Interviewer: The binder covers a stretch of strands and neighboring loops on the sulfur carrier protein ThiS, from Gemmatimonadota. It is a nanobody, numbered sequentially along its chain.

The target sequence is MSGDKAQDPGTGVEERGDGTGDGDGNEVLLRVNGQDRRIPAGTTVAGLLASLELVPGMVVVERNREIVDRSRYVEVELEPGDVLELVHFVGGG

The starting nanobody is EVQLVESGGGLVQAGESLRLSCAASGSILGASLLGWYRQPPGKQREGVAAILRNGDIIYAESVKGRFAISKANAKNTVYLQMNSLRPEDTAVYYCKVFIRGESYWGQGTQVTVSS

Predicted structure:
Amino acid sequence: MSGDKAQDPGTGVEERGDGTGDGDGNEVLLRVNGQDRRIPAGTTVAGLLASLELVPGMVVVERNREIVDRSRYVEVELEPGDVLELVHFVGGG
Amino acid sequence: EVQLVESGGGLVQAGESLRLSCAASGSILGASLLGWYRQPPGKQREGVAAILRNGDIIYAESVKGRFAISKANAKNTVYLQMNSLRPEDTAVYYCKVFIRGESYWGQGTQVTVSS
């Protein structure tokens, strides 16, 4: 167990094929924990977490190297090219 | 690839202190999270303390005021000072570094607090 790569939010999401994002019904392309992910345009940080079956209180979200305050998860809309790091931390509440 | 080695665990009496160290084999500069987690007997692993990229520190409510996390970037080391230890702090303590989308965990160090 020691030294193993542990499960973090977002690692269970498989990357779809890239290069078709322009034509996929107004999707935006993100980089989430090092993997490409397409999600509908207009999706918020809270919406992304829900799509990954993550509870907002269980993760710390860093968007483009800036921590997103948990109270803003429902209002921050994800933009094309956003780089997200979702880091599991359960005891923070 | 970052290898992490925890040290400083042991058996102590309630009210005593321990200092855990986590030595990383590579640079921890720019990590999104540097943290300590613990797994009490028969329970799920839980977060204890973390330093975020912006320098913010978060603590589990149960350890606030008793534990202090710190780091020494030049030594690639993360520390956990644990004061006023209680039997419920008994757990295997794990260091975590989250950097560039990857989690790295240490092997864990046992902390046992007897009354």
């Amino acid at each position: 167990m020691s030294g193993d790569k542990a499960q973090d939010p977002g690692t269970g999401v498989e990357e779809r094929g890239d290069g078709t994002g322009d034509g996929d019904g107004n999707e935006v392309l993100l980089r989430v924990n090092g993997q490409d992910r397409r999600i509908p345009a207009g999706t918020t940080v809270a919406g992304l977490l829900a799509s990954l079956e993550l509870v907002p209180g269980m993760v710390v979200v860093e968007r483009n190297r800036e921590i997103v305050d948990r109270s803003r998860y429902v209002e921050v809309e994800l933009e094309p090219g956003d780089v997200l790091e979702l880091v599991h931390f359960v005891g923070g509440g | 690839e970052v290898q992490l080695v925890e040290s400083g665990g042991g058996l102590v009496q309630a009210g005593e202190s321990l200092r855990l160290s986590c030595a990383a084999s590579g640079s921890i500069l720019g990590a999104s999270l540097l943290g300590w987690y613990r797994q009490p007997p028969g329970k799920q692993r839980e977060g204890v303390a973390a330093i975020l990229r912006n320098g913010d520190i978060i603590y589990a409510e149960s350890v606030k005021g008793r534990f202090a996390i710190s780091k020494a970037n030049a030594k690639n080391t993360v520390y956990l000072q644990m004061n006023s230890l209680r039997p419920e702090d008994t757990a295997v303590y794990y260091c975590k570094v989250f950097i560039r989308g990857e989690s790295y965990w240490g092997q864990g160090t046992q902390v046992t607090v007897s009354s």

What lies on that surface?

Designer: Hydrophobic V60, I67, V87 and F89, acidic E62 and E85, and basic R65, with a glycine-rich tail beyond. All structures and binding effects here are computed rather than measured, and may be mistaken.

Interviewer: Take S32Y+Y59F. In the binder, CDR1's S32 hydrogen-bonds to target E62, while CDR2's Y59 has no steady contact.

Designer: The mutant ranks lower and has no reliable pose. Tyrosine may be too bulky beside the glutamate, though the two mutations can't be separated.

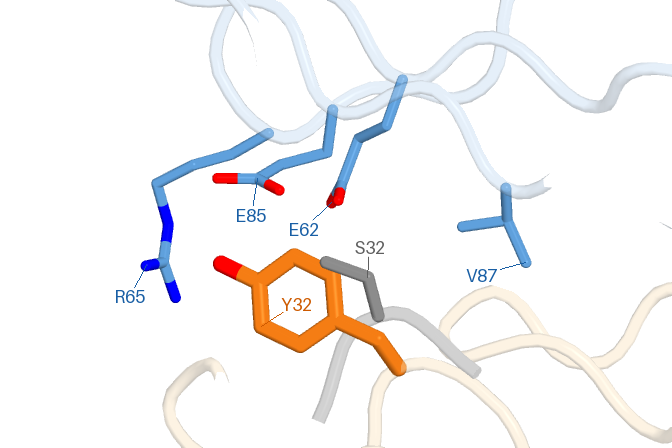
S32Y near target E62, R65, E85 and V87, with the old side chain gray, the new one orange and target residues blue. Here and below, any dashes link polar atoms that lie close in one sampled model; the description keeps to bonds found in a majority of the models.

Interviewer: What about S32R+E102Y, replacing the same serine and a CDR3 glutamate with no regular partner?

Designer: It is inferior by the score, and its placement is uncertain. Arginine could pair with target E62 in principle, but may be too long here.

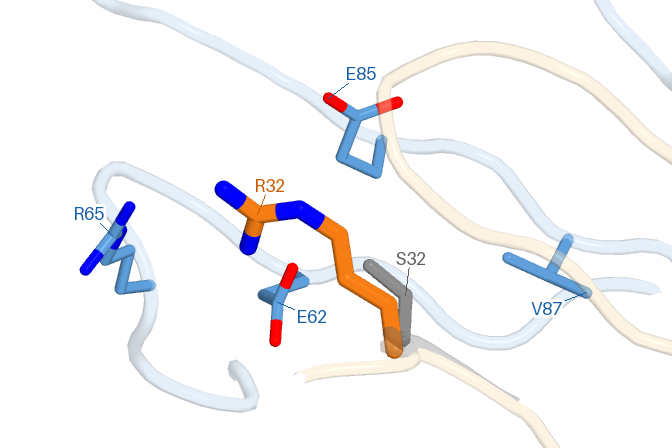
S32R overlaid near target E62, R65, E85 and V87.

Interviewer: And R53P+N54P+S103T? CDR2's R53 forms a salt bridge with target E62 and lies against the like-charged R65. Binder N54 touches target I67, and S103 has no steady contact.

Designer: That is computed to be unfavorable, with no dependable pose. Consecutive prolines remove the charge pairing and could distort the loop.

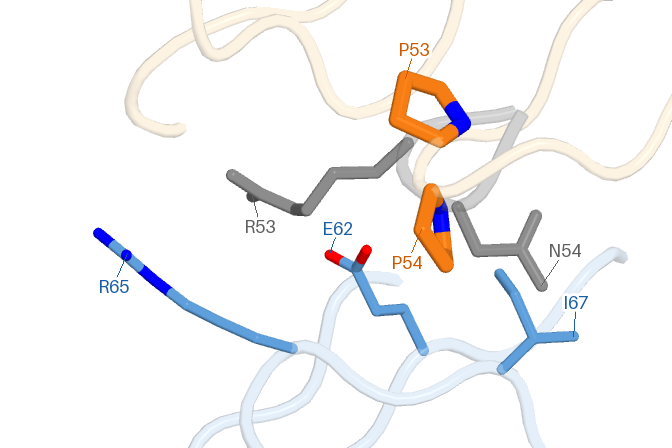
R53P and N54P overlaid near target E62, R65 and I67.

Interviewer: G30S+Y59G alters two binder residues that make no lasting contact. How does it fare?

Designer: It ranks higher and becomes the working design. Neither new residue engages the target, and binder F98 loses its packing on target E85, so contacts don't explain the gain.

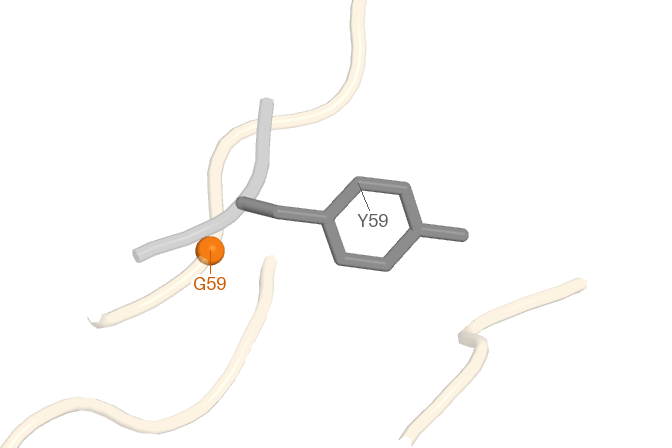
Y59G, with no target residue close enough to draw.

Interviewer: What does R100K do in CDR3, where the arginine grazes target E85?

Designer: The mutant is inferior by the score. Lysine brushes target R65 instead. Binder F98 regains target E85, but binder G101 loses its backbone hydrogen bond to it, and binder R53 stops packing on target R65. Those losses may outweigh the gain.

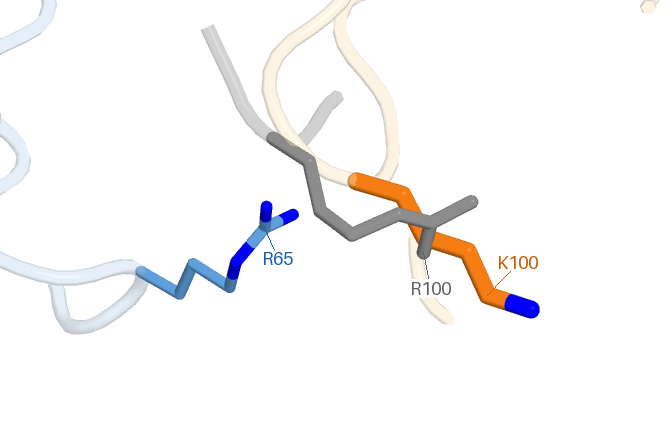
R100K overlaid near target R65.

Interviewer: Suppose G59Y restores the tyrosine, replacing a glycine with no steady contact.

Designer: The reversal ranks lower, and the pose becomes doubtful. Since binder S30 stays, this suggests G59 contributes to the earlier gain, perhaps through backbone flexibility.

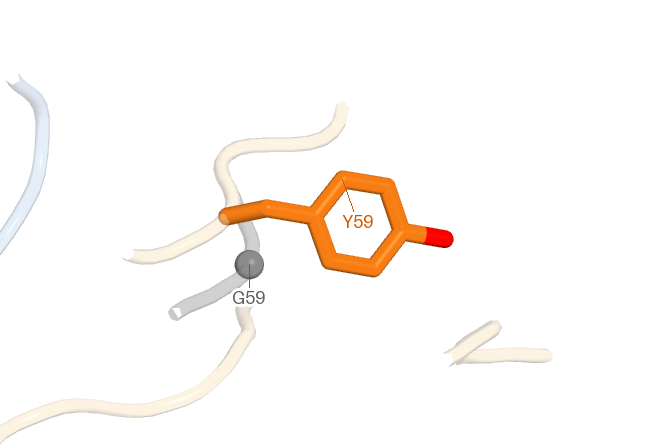
G59Y, with no target residue within drawing range.

Interviewer: How about L52I+N54S+I58R in CDR2? L52 rests on target V60 and I67, N54 on I67, and I58 on F89.

Designer: It is computed to be strongly unfavorable and yields no trustworthy pose. Reshaping hydrophobic contacts while adding a charge beside the phenylalanine probably spoils the fit, but no single mutation can be blamed.

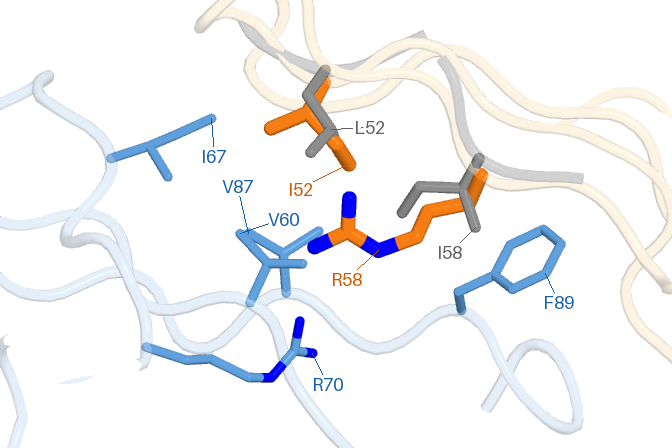
I58R and L52I overlaid near target V60, I67, R70, V87 and F89.

Interviewer: What happens with R53S alone, replacing the salt-bridge partner of target E62?

Designer: It ranks lower. Serine makes no steady contact, and the binder shifts. Arginine's reach and charge seem worth having, even beside target R65.

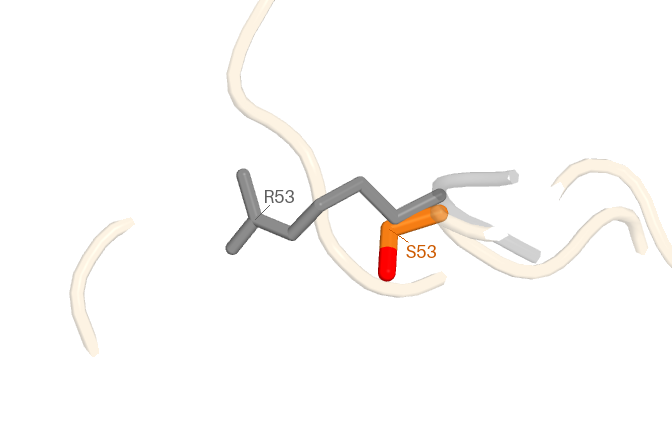
R53S overlaid, with no target residue near enough to draw.

Interviewer: And R53I+N54G, at the binder positions touching target E62, R65 and I67?

Designer: By the score it is far inferior, with no convincing placement. Isoleucine can't form the salt bridge, and glycine has no side chain to pack, so both may contribute.

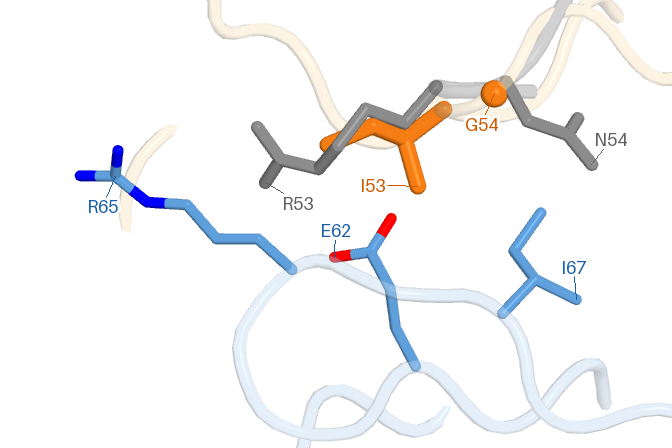
R53I and N54G overlaid near target E62, R65 and I67.

Interviewer: What of S32P, at the serine that hydrogen-bonds to target E62?

Designer: The mutation is computed to be unfavorable, leaving the pose unresolved. Proline can't donate a hydrogen bond and may also constrain CDR1.

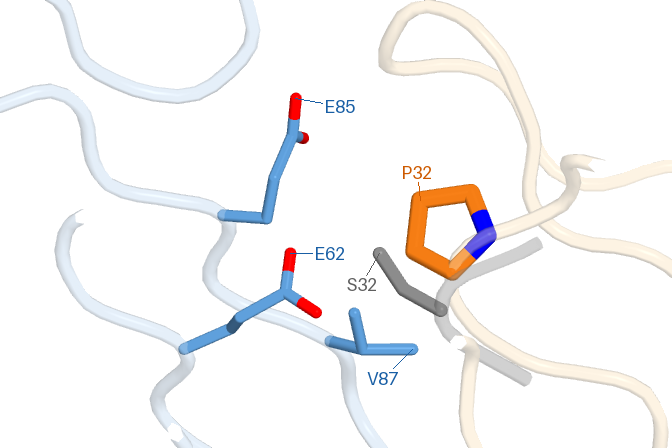
S32P near target E62, E85 and V87.

Interviewer: And S32T, at that same contact with target E62?

Designer: This ranks far higher and is the new working design. Threonine keeps the hydrogen bond and also packs against the glutamate. The pose shifts, and binder F98 recovers its contact with target E85. The added methyl probably fills space while leaving the hydroxyl available.

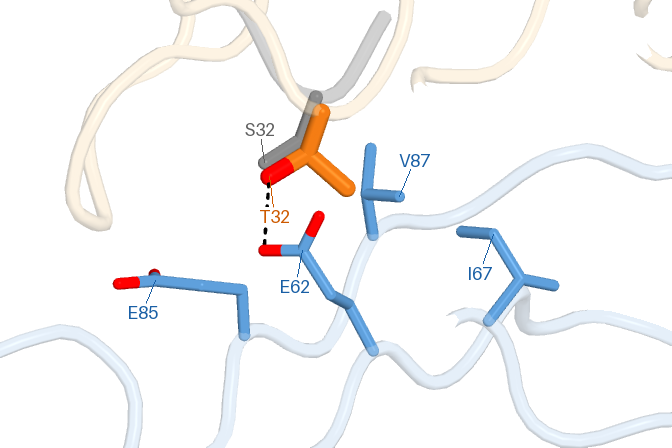
S32T near target E62, I67, E85 and V87.

Interviewer: Consider R100K+E102Q+S103D in CDR3. R100 skims target E85, and the other two have no regular partners.

Designer: The mutant is superior by the score, so all three carry forward. Binder K100 still skims target E85, D103 brushes target V87, and Q102 stays unengaged. In the framework, binder E46 now packs on target G92, and binder A60 on target G91. That hold on the tail may explain the gain. R100K alone ranks lower in an earlier background, and no mutation here earns individual credit.

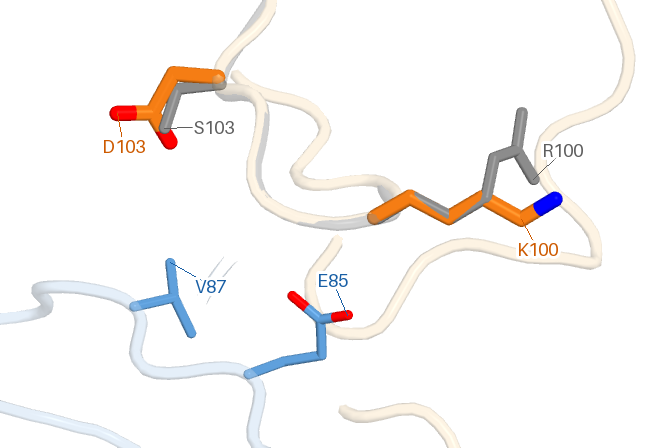
R100K and S103D near target E85 and V87.

Interviewer: What about T32R+N54S+F98I? These binder residues contact target E62, I67, and E85 plus V87, respectively.

Designer: It ranks far lower, without a credible pose. Losing the hydroxyl and the aromatic ring could weaken neighboring contacts together, though each mutation's share is unknown.

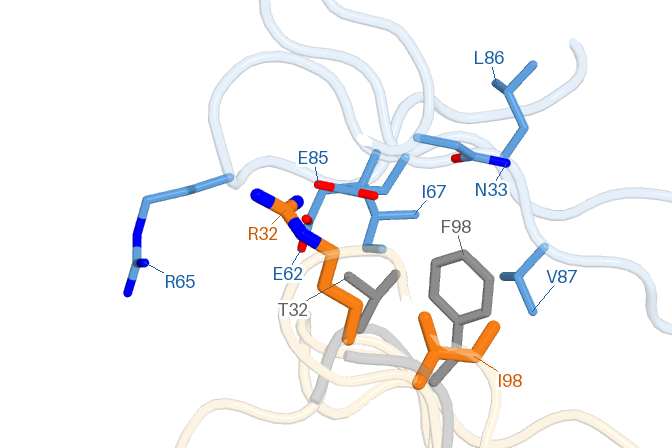
T32R and F98I overlaid near target N33, E62, R65, I67, E85, L86 and V87.

Interviewer: And T32S+D103I? The threonine bonds to and packs on target E62, while the aspartate just reaches target V87.

Designer: The pair is computed to be very unfavorable, and its placement is unreliable. That fits a role for threonine's methyl, although D103I could also contribute.

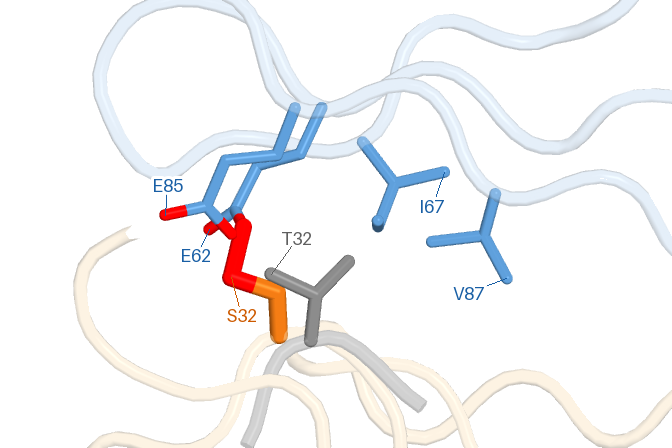
T32S near target E62, I67, E85 and V87.

Interviewer: How does T32H do, replacing the threonine against target E62?

Designer: It is much inferior by the score, with no secure pose. Histidine can hydrogen-bond, but its ring probably doesn't fit a site that suits a small hydroxyl-bearing side chain.

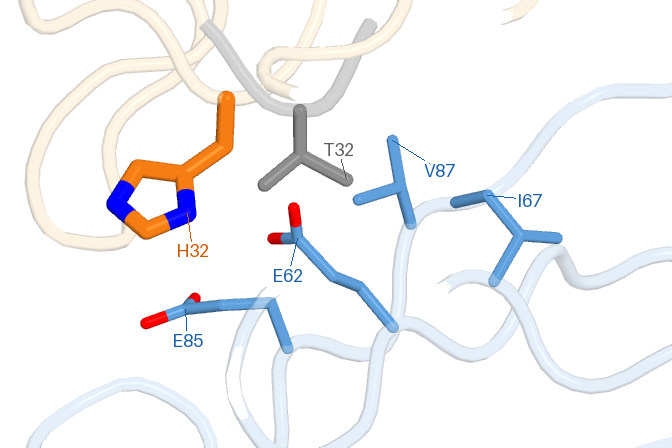
T32H near target E62, I67, E85 and V87.

Interviewer: Next door in CDR1, the leucine lies on target V87 and F89. What does L33F do?

Designer: It ranks lower. Phenylalanine keeps both contacts and reaches target V60 too, so the contacts alone don't explain the drop. The ring may fit less comfortably.

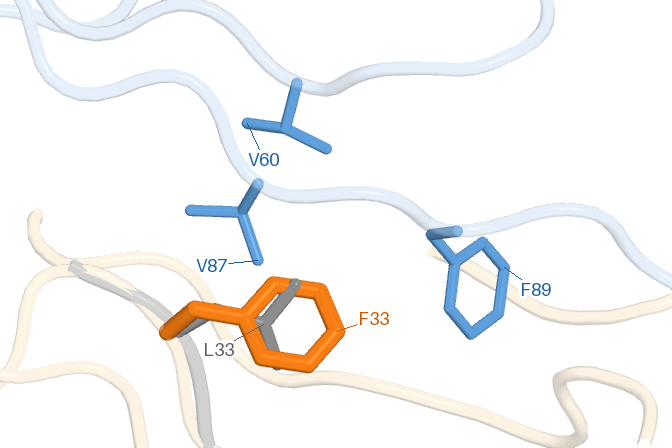
L33F overlaid near target V60, V87 and F89.

Interviewer: Take G101S in CDR3, where the glycine's backbone hydrogen-bonds to target E85.

Designer: It is computed to be favorable and joins the working design. Serine hydrogen-bonds to target E85 and the backbone of target G34, and packs on target N33. Binder R53 regains target R65, while binder L33 loses target F89. A small hydroxyl seems well suited to linking the strand with the neighboring loop.

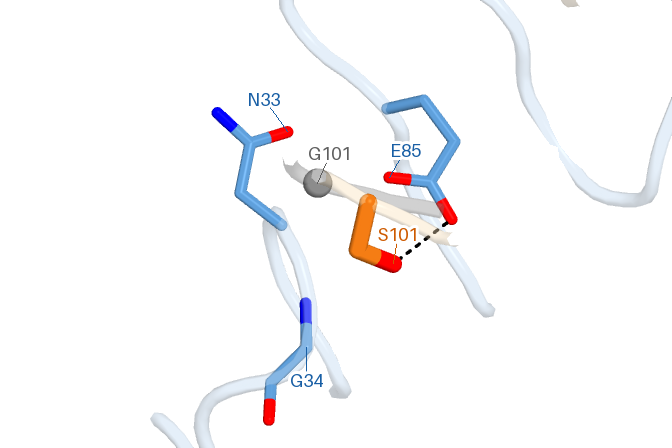
G101S near target N33, G34 and E85.

Interviewer: What about A50F in CDR2, where the alanine sits against target F89?

Designer: The mutant ranks much lower. The new ring still touches target F89, but binder Y37 loses its packing there, and binder E46 and A60 lose target G92 and G91. The bulk probably pushes the tail away from the framework.

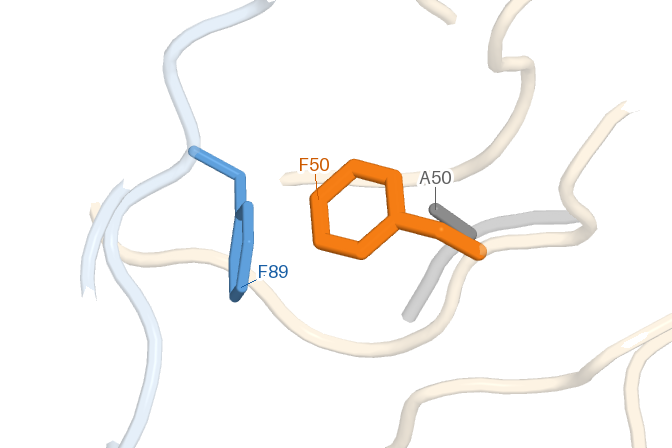
A50F beside target F89.

Interviewer: And L33I+I58E+G59F? Binder L33 touches target V87, I58 packs on target F89, and G59 only grazes it.

Designer: By the score, it is greatly inferior. Binder I33 touches target V87 and F89, and binder E58 keeps target F89 while forming a salt bridge with target R70. Binder F59 makes a backbone hydrogen bond with target G92, and binder R53 reaches target I67. However, binder E46 and A60 lose the tail, and binder G47 loses its backbone hydrogen bond with target V90. The new contacts apparently don't compensate for the tail's disturbed position.

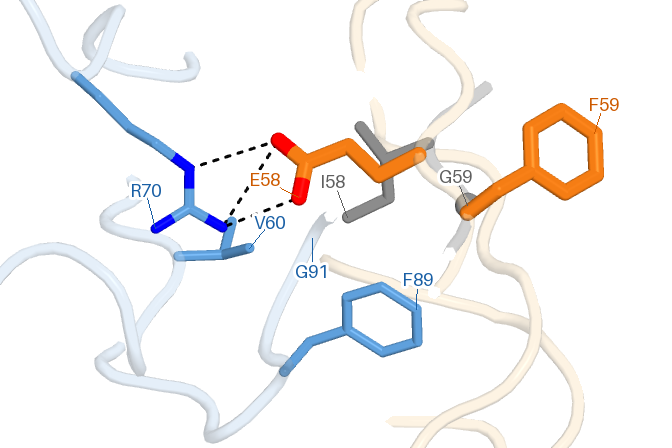
I58E and G59F near target V60, R70, F89 and G91.

Interviewer: Which design comes out best overall?

Designer: The one carrying G30S+S32T+Y59G+R100K+G101S+E102Q+S103D. It ranks far higher than the start, with a confidently predicted interface.

Its sequence is EVQLVESGGGLVQAGESLRLSCAASGSILSATLLGWYRQPPGKQREGVAAILRNGDIIGAESVKGRFAISKANAKNTVYLQMNSLRPEDTAVYYCKVFIKSQDYWGQGTQVTVSS

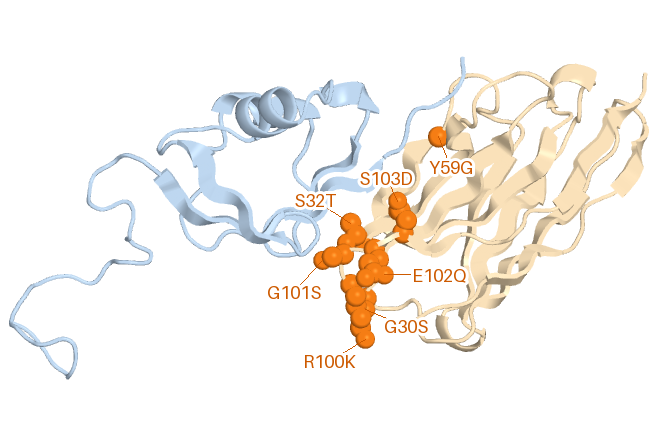
The final complex, with the target pale blue, the binder pale orange and side chains that differ from the start as orange spheres.

Interviewer: So what does this target want from a binder?

Designer: The predictions favor small hydroxyl-bearing side chains at its glutamates: binder T32 at target E62, and binder S101 at target E85 and the adjacent loop. They also favor binder R53, long and positive enough to pair with target E62.

The hydrophobic surface takes binder L33 and F98 on target V87, binder L52 on target V60 and I67, and binder Y37, A50 and I58 around target F89. Binder Y37 and K96 hydrogen-bond to the backbone of target H88, while binder E46, G47 and A60 hold the tail.

The predictions argue against bulk or proline at binder position 32, aromatic rings at 33, 50 or 59, and losing the arginine at 53. Extra contacts appear to be a poor trade when they dislodge the tail from the framework.